# Fitting a nanobody to an aromatic site on TipAS

A tryptophan just short of the C-terminus marks a site rich in aromatic side chains on the target, a TipAS antibiotic-recognition domain-containing protein from Actinomycetes.

Target sequence: MTDARAGVRPGSAAANELAERHRASVGAYFDCAHSMQVCLGRPFVTDPGYRAFYDGVAPGLAVWLRDVVDANARAHGVDPEAAVWE

Starting nanobody: QVQLQESGGGLVQAGGSLRLSCAASGRSVRNYPMGWFRQAPGKEREFVATVFPLPDKTVYADFVKGRFTLSRDNAKNMVYLQMNSLKPEDTAVYYCGANLLLAGLDDPSGYNYWGQGTQVTVSS

The two are predicted to dock like this:
Amino acid sequence: MTDARAGVRPGSAAANELAERHRASVGAYFDCAHSMQVCLGRPFVTDPGYRAFYDGVAPGLAVWLRDVVDANARAHGVDPEAAVWE
Amino acid sequence: QVQLQESGGGLVQAGGSLRLSCAASGRSVRNYPMGWFRQAPGKEREFVATVFPLPDKTVYADFVKGRFTLSRDNAKNMVYLQMNSLKPEDTAVYYCGANLLLAGLDDPSGYNYWGQGTQVTVSS
Repeated sequence: MTDARAGVRPGSAAANELAERHRASVGAYFDCAHSMQVCLGRPFVTDPGYRAFYDGVAPGLAVWLRDVVDANARAHGVDPEAAVWE
Repeated sequence: QVQLQESGGGLVQAGGSLRLSCAASGRSVRNYPMGWFRQAPGKEREFVATVFPLPDKTVYADFVKGRFTLSRDNAKNMVYLQMNSLKPEDTAVYYCGANLLLAGLDDPSGYNYWGQGTQVTVSS
């Protein structure tokens, strides 16, 4: 289990801060709205390569990352189920 | 597991062109940022260009100045670097990389899979 998940639950203030730091780092390349970040997070669990890579670092990490991104989007008024690339 | 194989390097006169290819196997790379880096003897691996999978954005190092074009063909699982107006300073081993961190697109540490490299030599 990595330090990233030690007591840090999706939707917590600490998890939302991590999601915002990641969104800002992508923001160096293009304006990354919360709905766009949700779209970037979906392959963590749907793409076999991302899933294998992150779960190889720690069991369940791929799902946890997707959940952190989705929960942060909700906190900013974006429905992850309806999010589209825009 | 992804394997990357670069090809297309060689010896070319200054002002000439080369097209580098990166063949990916093992799985589709359509969801990963894919980048080209280069390394001259005694130097660190240097960013050349990366294409981001969504929204299909491409980022180039400043020294490229429109001379190189990065493209991808997801149906063939291929990435290409068209290099025009080559200069002796472009002499290096060129590496293709796949970024699974979705961060650090211009930083070698963001790339998790690498090819073996292909030598590009530009003579004056």

All structures and binding changes here come from computer prediction, with nothing measured at the bench. Each mutant is made from the parent, the best design so far. Edits are always in the nanobody, target residues are labelled as such, and numbering runs sequentially along each chain.

## Mutant 1

CDR1 takes R to S at position 27 and Y to D at 32; CDR3 takes L to I at 101 and A to G at 103. The old residues respectively touch target G49, target D47 and Y50, target F53 and, faintly, target S25.

Predicted binding is much weaker, and no reliable pose emerges. D32 may repel target D47, to which the tyrosine donates or accepts a hydrogen bond in the parent.

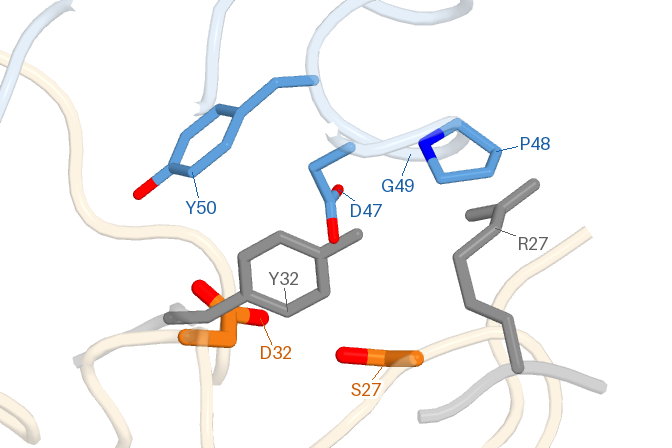
Y to D at 32 and R to S at 27, overlaid on the parent's pose near target D47, G49 and Y50, with old side chains gray, new ones orange and target residues blue. These views use one predicted model apiece and draw its polar contacts as dashes; the description keeps to bonds found in a majority of the models.

## Mutant 2

V to I at position 29, which has no steady contact, accompanies three CDR2 edits: F to I at 52, L to F at 54 and P to V at 55. F52 rests against target V26, F30 and L40, L54 against target W85, and P55 against target F30 and W85.

Predicted binding weakens. I52 keeps only target F30, V55 keeps only target W85, and F54 shifts to target L40 and P43. Isoleucine may be too small to span the patch that F52 covers.

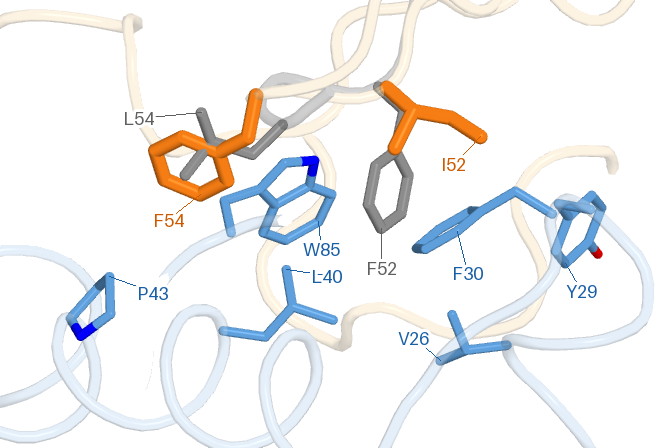
F to I at 52 and L to F at 54, with target V26, F30, L40, P43 and W85.

## Mutant 3

N to R at position 31 joins P to V at 55, the proline beside target F30 and W85. N31 hydrogen-bonds to target D47 and has a backbone hydrogen bond with target Y50.

The result is weaker predicted binding and an uncertain pose. Arginine complements aspartate in charge, but may be too long here.

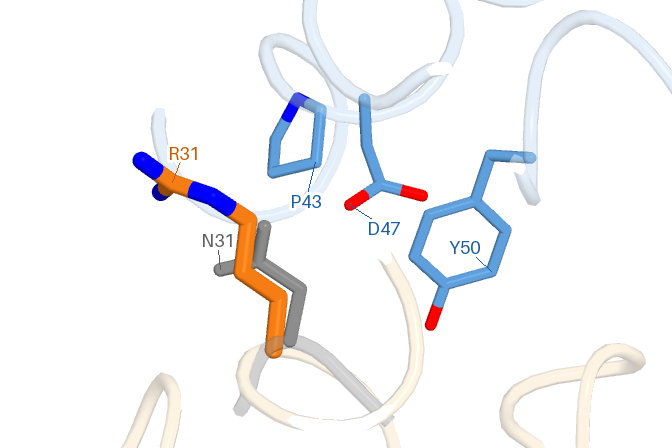
N to R at 31, overlaid on the parent's pose near target P43, D47 and Y50.

## Mutant 4

The edits are Y to N at position 32, P to L at 33, L to S at 105 and D to L at 106. Y32 contacts target D47 and Y50, P33 grazes the latter, and L105 and D106 both hydrogen-bond with target Y29.

Predicted binding is far weaker, without a dependable pose. Disturbing two hydrogen-bonded patches at once may be responsible.

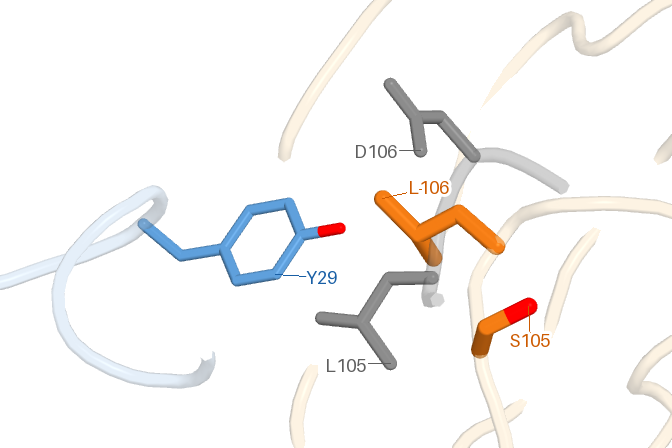
D to L at 106 and L to S at 105, overlaid on the parent's pose near target Y29.

## Mutant 5

F to V at position 52 shrinks the side chain covering target V26, F30 and L40, while L to I at 101 reshapes the one on target F53.

Binding is predicted to be weaker, and the nanobody cannot be placed reliably. Lost hydrophobic coverage is a plausible cause.

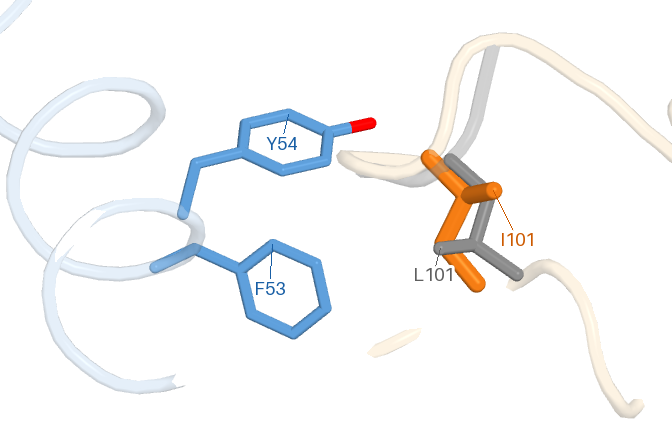
L to I at 101, with target F53 and Y54.

## Mutant 6

A to Q at position 103 and G to L at 104 enlarge CDR3 residues that only brush target S25 and Y29, respectively.

Predicted binding is essentially unchanged, and the parent stays. Both contacts remain marginal, suggesting that the added atoms find little to grip. L102 also loses its backbone hydrogen bond with target H22.

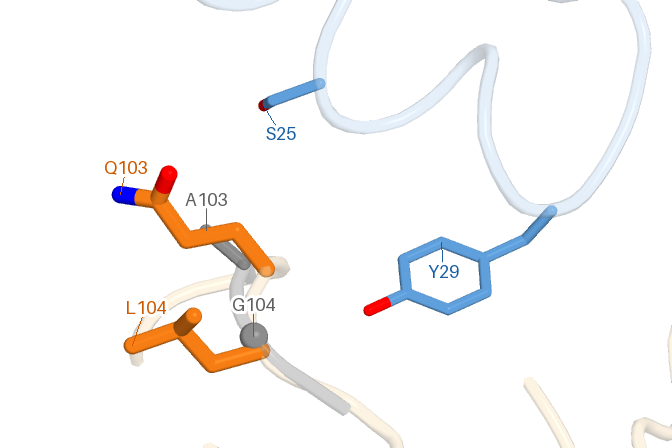
A to Q at 103 and G to L at 104, with target S25 and Y29.

## Mutant 7

R to E at position 27 reverses a charge lying against target G49, and L to F at 101 enlarges the residue on target F53.

Predicted binding is weaker. F101 retains that partner, but E27 sits near target D47, where like charges probably repel.

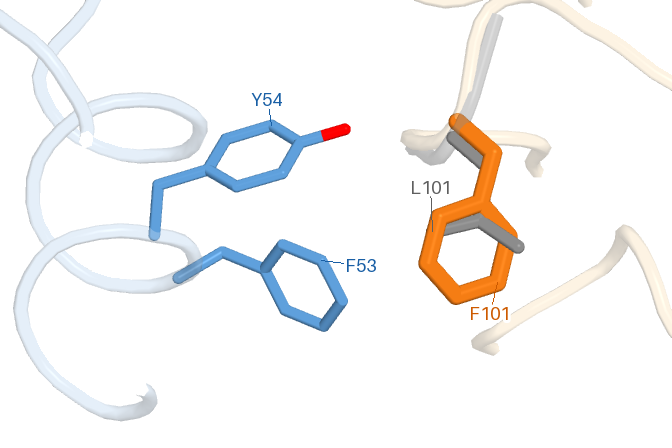
L to F at 101, with target F53 and Y54.

## Mutant 8

L to F at position 101, beside target F53, now comes with Y to V at 32, replacing the ring on target D47 and Y50.

This gives much weaker predicted binding and no trustworthy pose. Since mutant 7 still docks with F101, suspicion falls on V32.

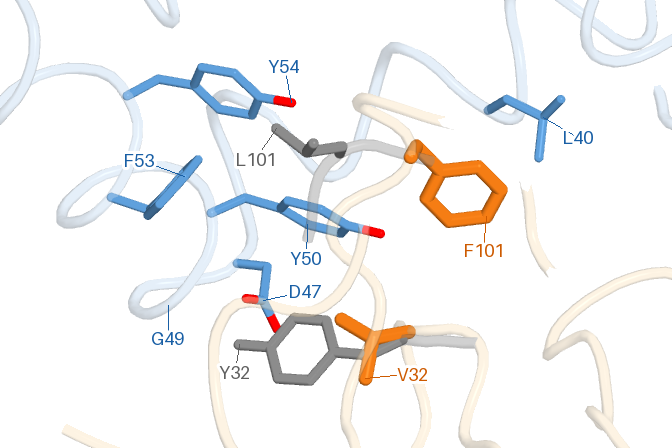
L to F at 101 and Y to V at 32, overlaid on the parent's pose near target D47, Y50 and F53.

## Mutant 9

N to H at position 31 and Y to A at 32 replace both hydrogen-bond partners of target D47. L to F at 54 and L to F at 101 alter the contacts with target W85 and F53.

Predicted binding comes out weaker. F54 and F101 gain backbone hydrogen bonds with target W85 and H22, respectively, but these apparently cannot offset losing the bonds to target D47.

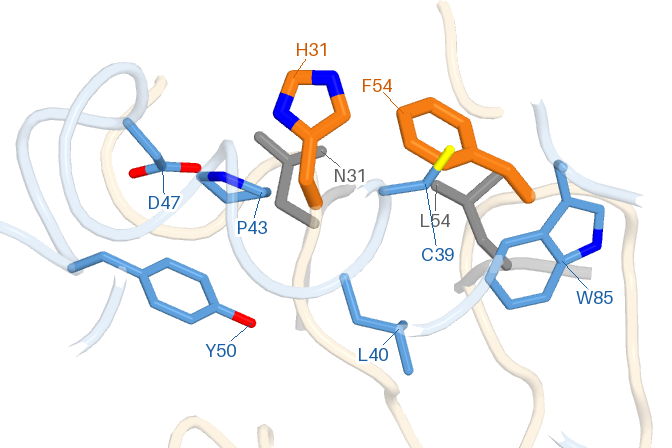
N to H at 31 and L to F at 54, with target P43, D47, Y50 and W85.

## Mutant 10

F to L at position 52 removes the ring on target V26, F30 and L40. L to F at 102 replaces a residue touching target L40 and F44, with a backbone hydrogen bond to target H22.

The pair weakens predicted binding. L52 reaches only target F30, while F102 meets target V26 and L40 but loses the hydrogen bond. A ring in CDR3 seems a poor substitute for the one in CDR2.

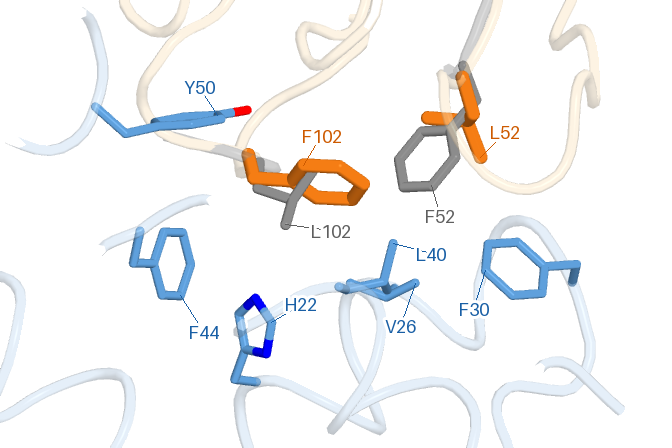
L to F at 102 and F to L at 52, with target H22, V26, F30, L40 and F44.

## Mutant 11

L to F at position 54 accompanies L to G at 101, L to N at 102 and G to M at 104. L54 touches target W85, L101 target F53, and L102 target H22, L40 and F44; G104 skims target Y29.

Predicted binding is stronger, and all four edits pass into the new parent. F54 spreads across target C39, L40 and W85, while the edited CDR3 residues make little contact. The ring may supply the gain, but it also appears in mutants 2 and 9, so any benefit probably depends on its companions.

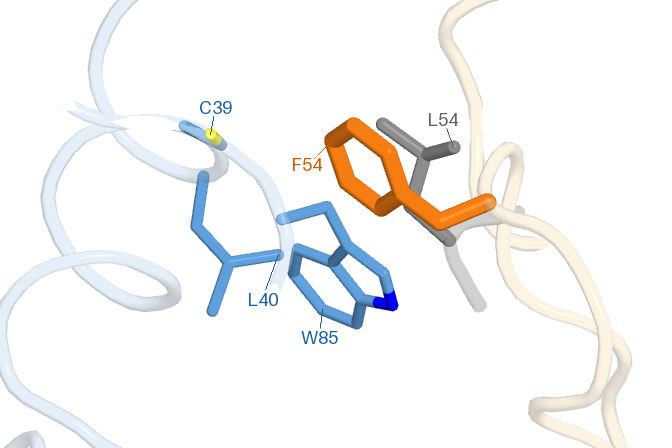
L to F at 54, with target C39, L40 and W85.

## Mutant 12

F to M at position 54 replaces the ring on target C39, L40 and W85. G to A at 101 adds a methyl group where glycine lightly touches target H22, F44, Y50 and Y54.

Predicted binding is weaker than the new parent's. Neither M54 nor F52 reaches target L40, suggesting that a flexible chain fills this patch less well.

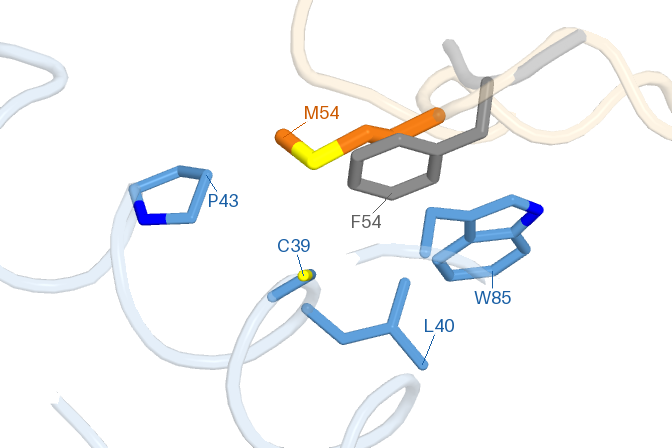
F to M at 54, with target C39, L40 and W85.

## Mutant 13

F to I at position 52 and F to Y at 54 alter two rings that share target L40. F52 also touches target F30, and F54 target C39 and W85.

Weaker predicted binding follows. I52 retains only target F30, and the new tyrosine merely grazes target W85. Its hydroxyl may be costly to bury against nonpolar side chains.

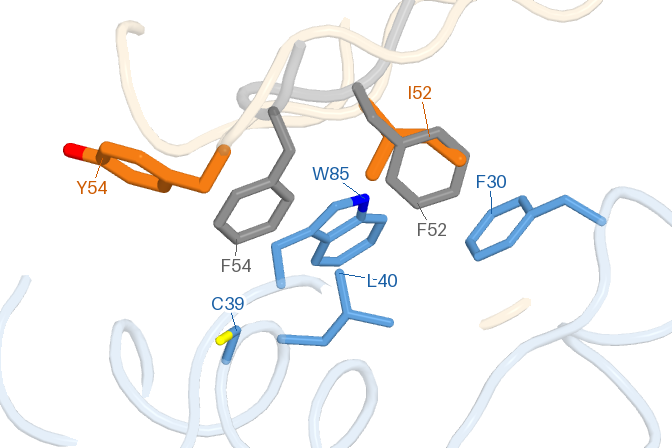
F to Y at 54 and F to I at 52, with target F30, C39, L40 and W85.

## Mutant 14

F to I at position 52 is paired with F to L at 54, removing both rings from target F30, C39, L40 and W85.

Predicted binding is again weaker. I52 touches only target F30 and L54 only target P43, so hydrophobicity without the ring shape appears insufficient.

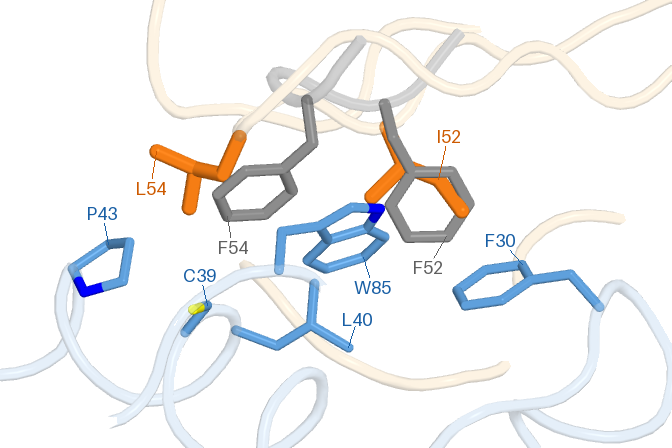
F to L at 54 and F to I at 52, with target F30, L40, P43 and W85.

## Mutant 15

F to Y at position 52, over target F30 and L40, joins L to N at 100. L100 lies against target Y50 and F53 and has a backbone hydrogen bond with target Y54.

Predicted binding becomes far weaker, leaving the pose unresolved. Both edits bring polar groups to nonpolar contacts, and either could be responsible.

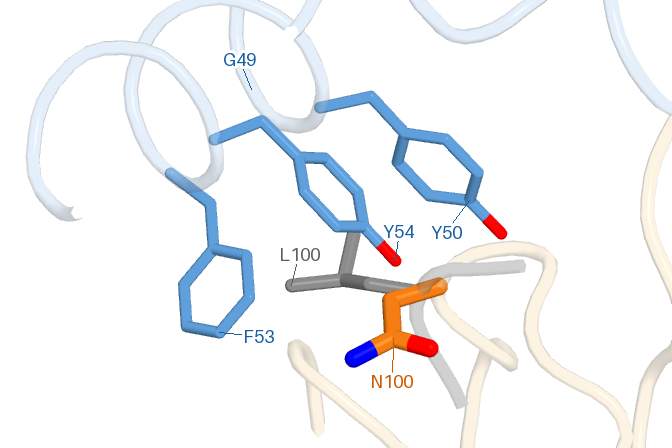
L to N at 100, with target Y50, F53 and Y54.

## Mutant 16

P to I at position 33 changes a CDR1 residue that hardly reaches target Y50. K to D at 57 reverses a CDR2 charge resting on target F30 and W85.

Predicted binding strengthens, making this the parent. I33 contacts target L40, D57 hydrogen-bonds to target W85, and G101 gains a backbone hydrogen bond with target H22. Added packing and an acceptor for the indole NH could each help; their effects are not separated.

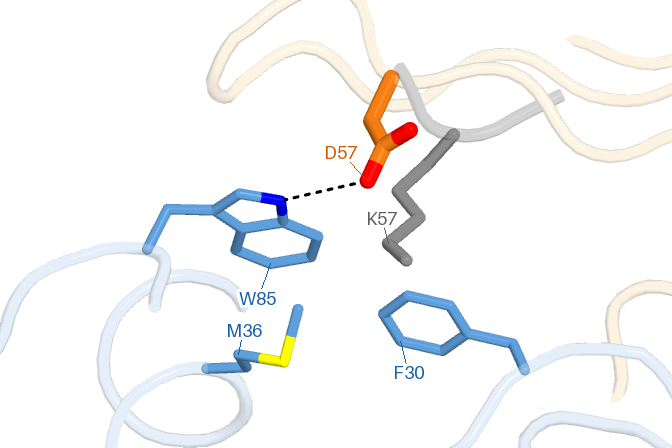
K to D at 57, with target F30, M36 and W85.

## Mutant 17

The edits are L to H at position 100 and A to N at 103. L100 now nestles among target Y50, F53 and Y54, and A103 against target H22 and V26.

Binding is predicted to be much weaker, with no convincing pose. As in mutant 15, a more polar residue 100 may suit the aromatic cluster poorly, though N103 could also crowd its neighbors.

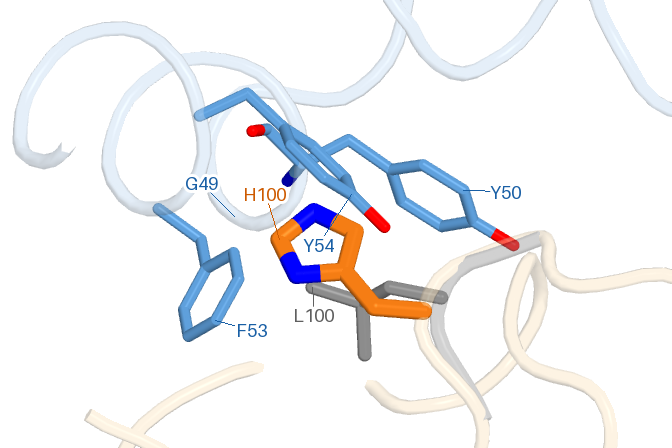
L to H at 100, overlaid on the parent's pose near target Y50, F53 and Y54.

## Mutant 18

This mutant combines F to S at position 54, D to K at 57, N to F at 102 and M to G at 104. F54 covers target C39, L40 and W85, while D57, N102 and the M104 backbone hydrogen-bond with target W85, Y54 and S25, respectively.

Predicted binding is weaker. Those hydrogen bonds disappear, and S54 holds no steady contact. K57 returns to target F30 and W85, and F102 reaches target F44, Y54 and L65, but this packing seemingly fails to compensate.

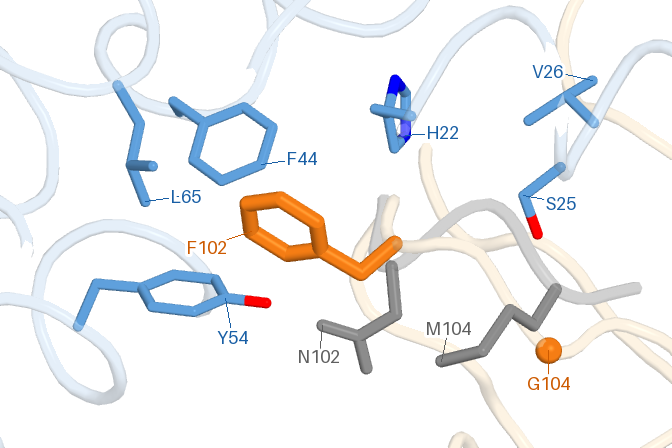
N to F at 102 and M to G at 104, with target S25, F44, Y54 and L65.

## What the target favors

The best design is mutant 16: QVQLQESGGGLVQAGGSLRLSCAASGRSVRNYIMGWFRQAPGKEREFVATVFPFPDDTVYADFVKGRFTLSRDNAKNMVYLQMNSLKPEDTAVYYCGANLGNAMLDDPSGYNYWGQGTQVTVSS

It carries I33, F54, D57, G101, N102 and M104. Its predicted binding is much stronger than the starting nanobody's, with moderate confidence in the modelled interface.

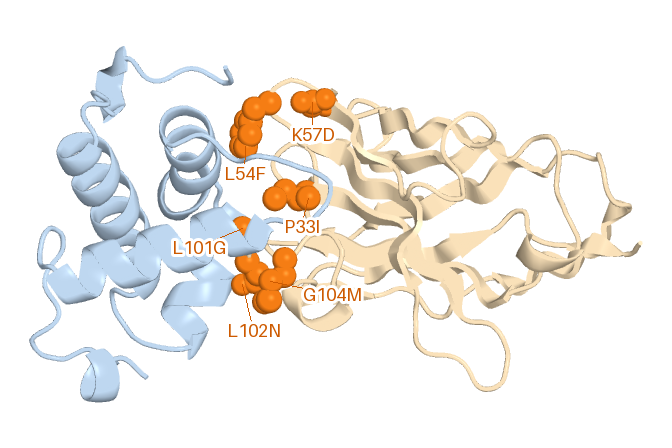
The final complex, with the target pale blue, the nanobody pale orange and side chains that differ from the start as orange spheres.

The predictions favor phenylalanines at nanobody positions 52 and 54 over target F30, C39, L40 and W85, supported by a hydrophobic residue at 33 and a hydrogen-bond acceptor at 57. They also favor leucine at 100 among target Y50, F53 and Y54, and N31 and Y32 beside target D47 and Y50. Further along CDR3, backbone hydrogen bonds engage target H22, S25 and V26, while polar N102 meets target Y54.

Because every mutant combines edits, these preferences are inferences. With that caution, the predictions argue against negative charge near target D47, a smaller residue at 32, polar replacements at 100, and shrinking or hydroxylating either CDR2 phenylalanine.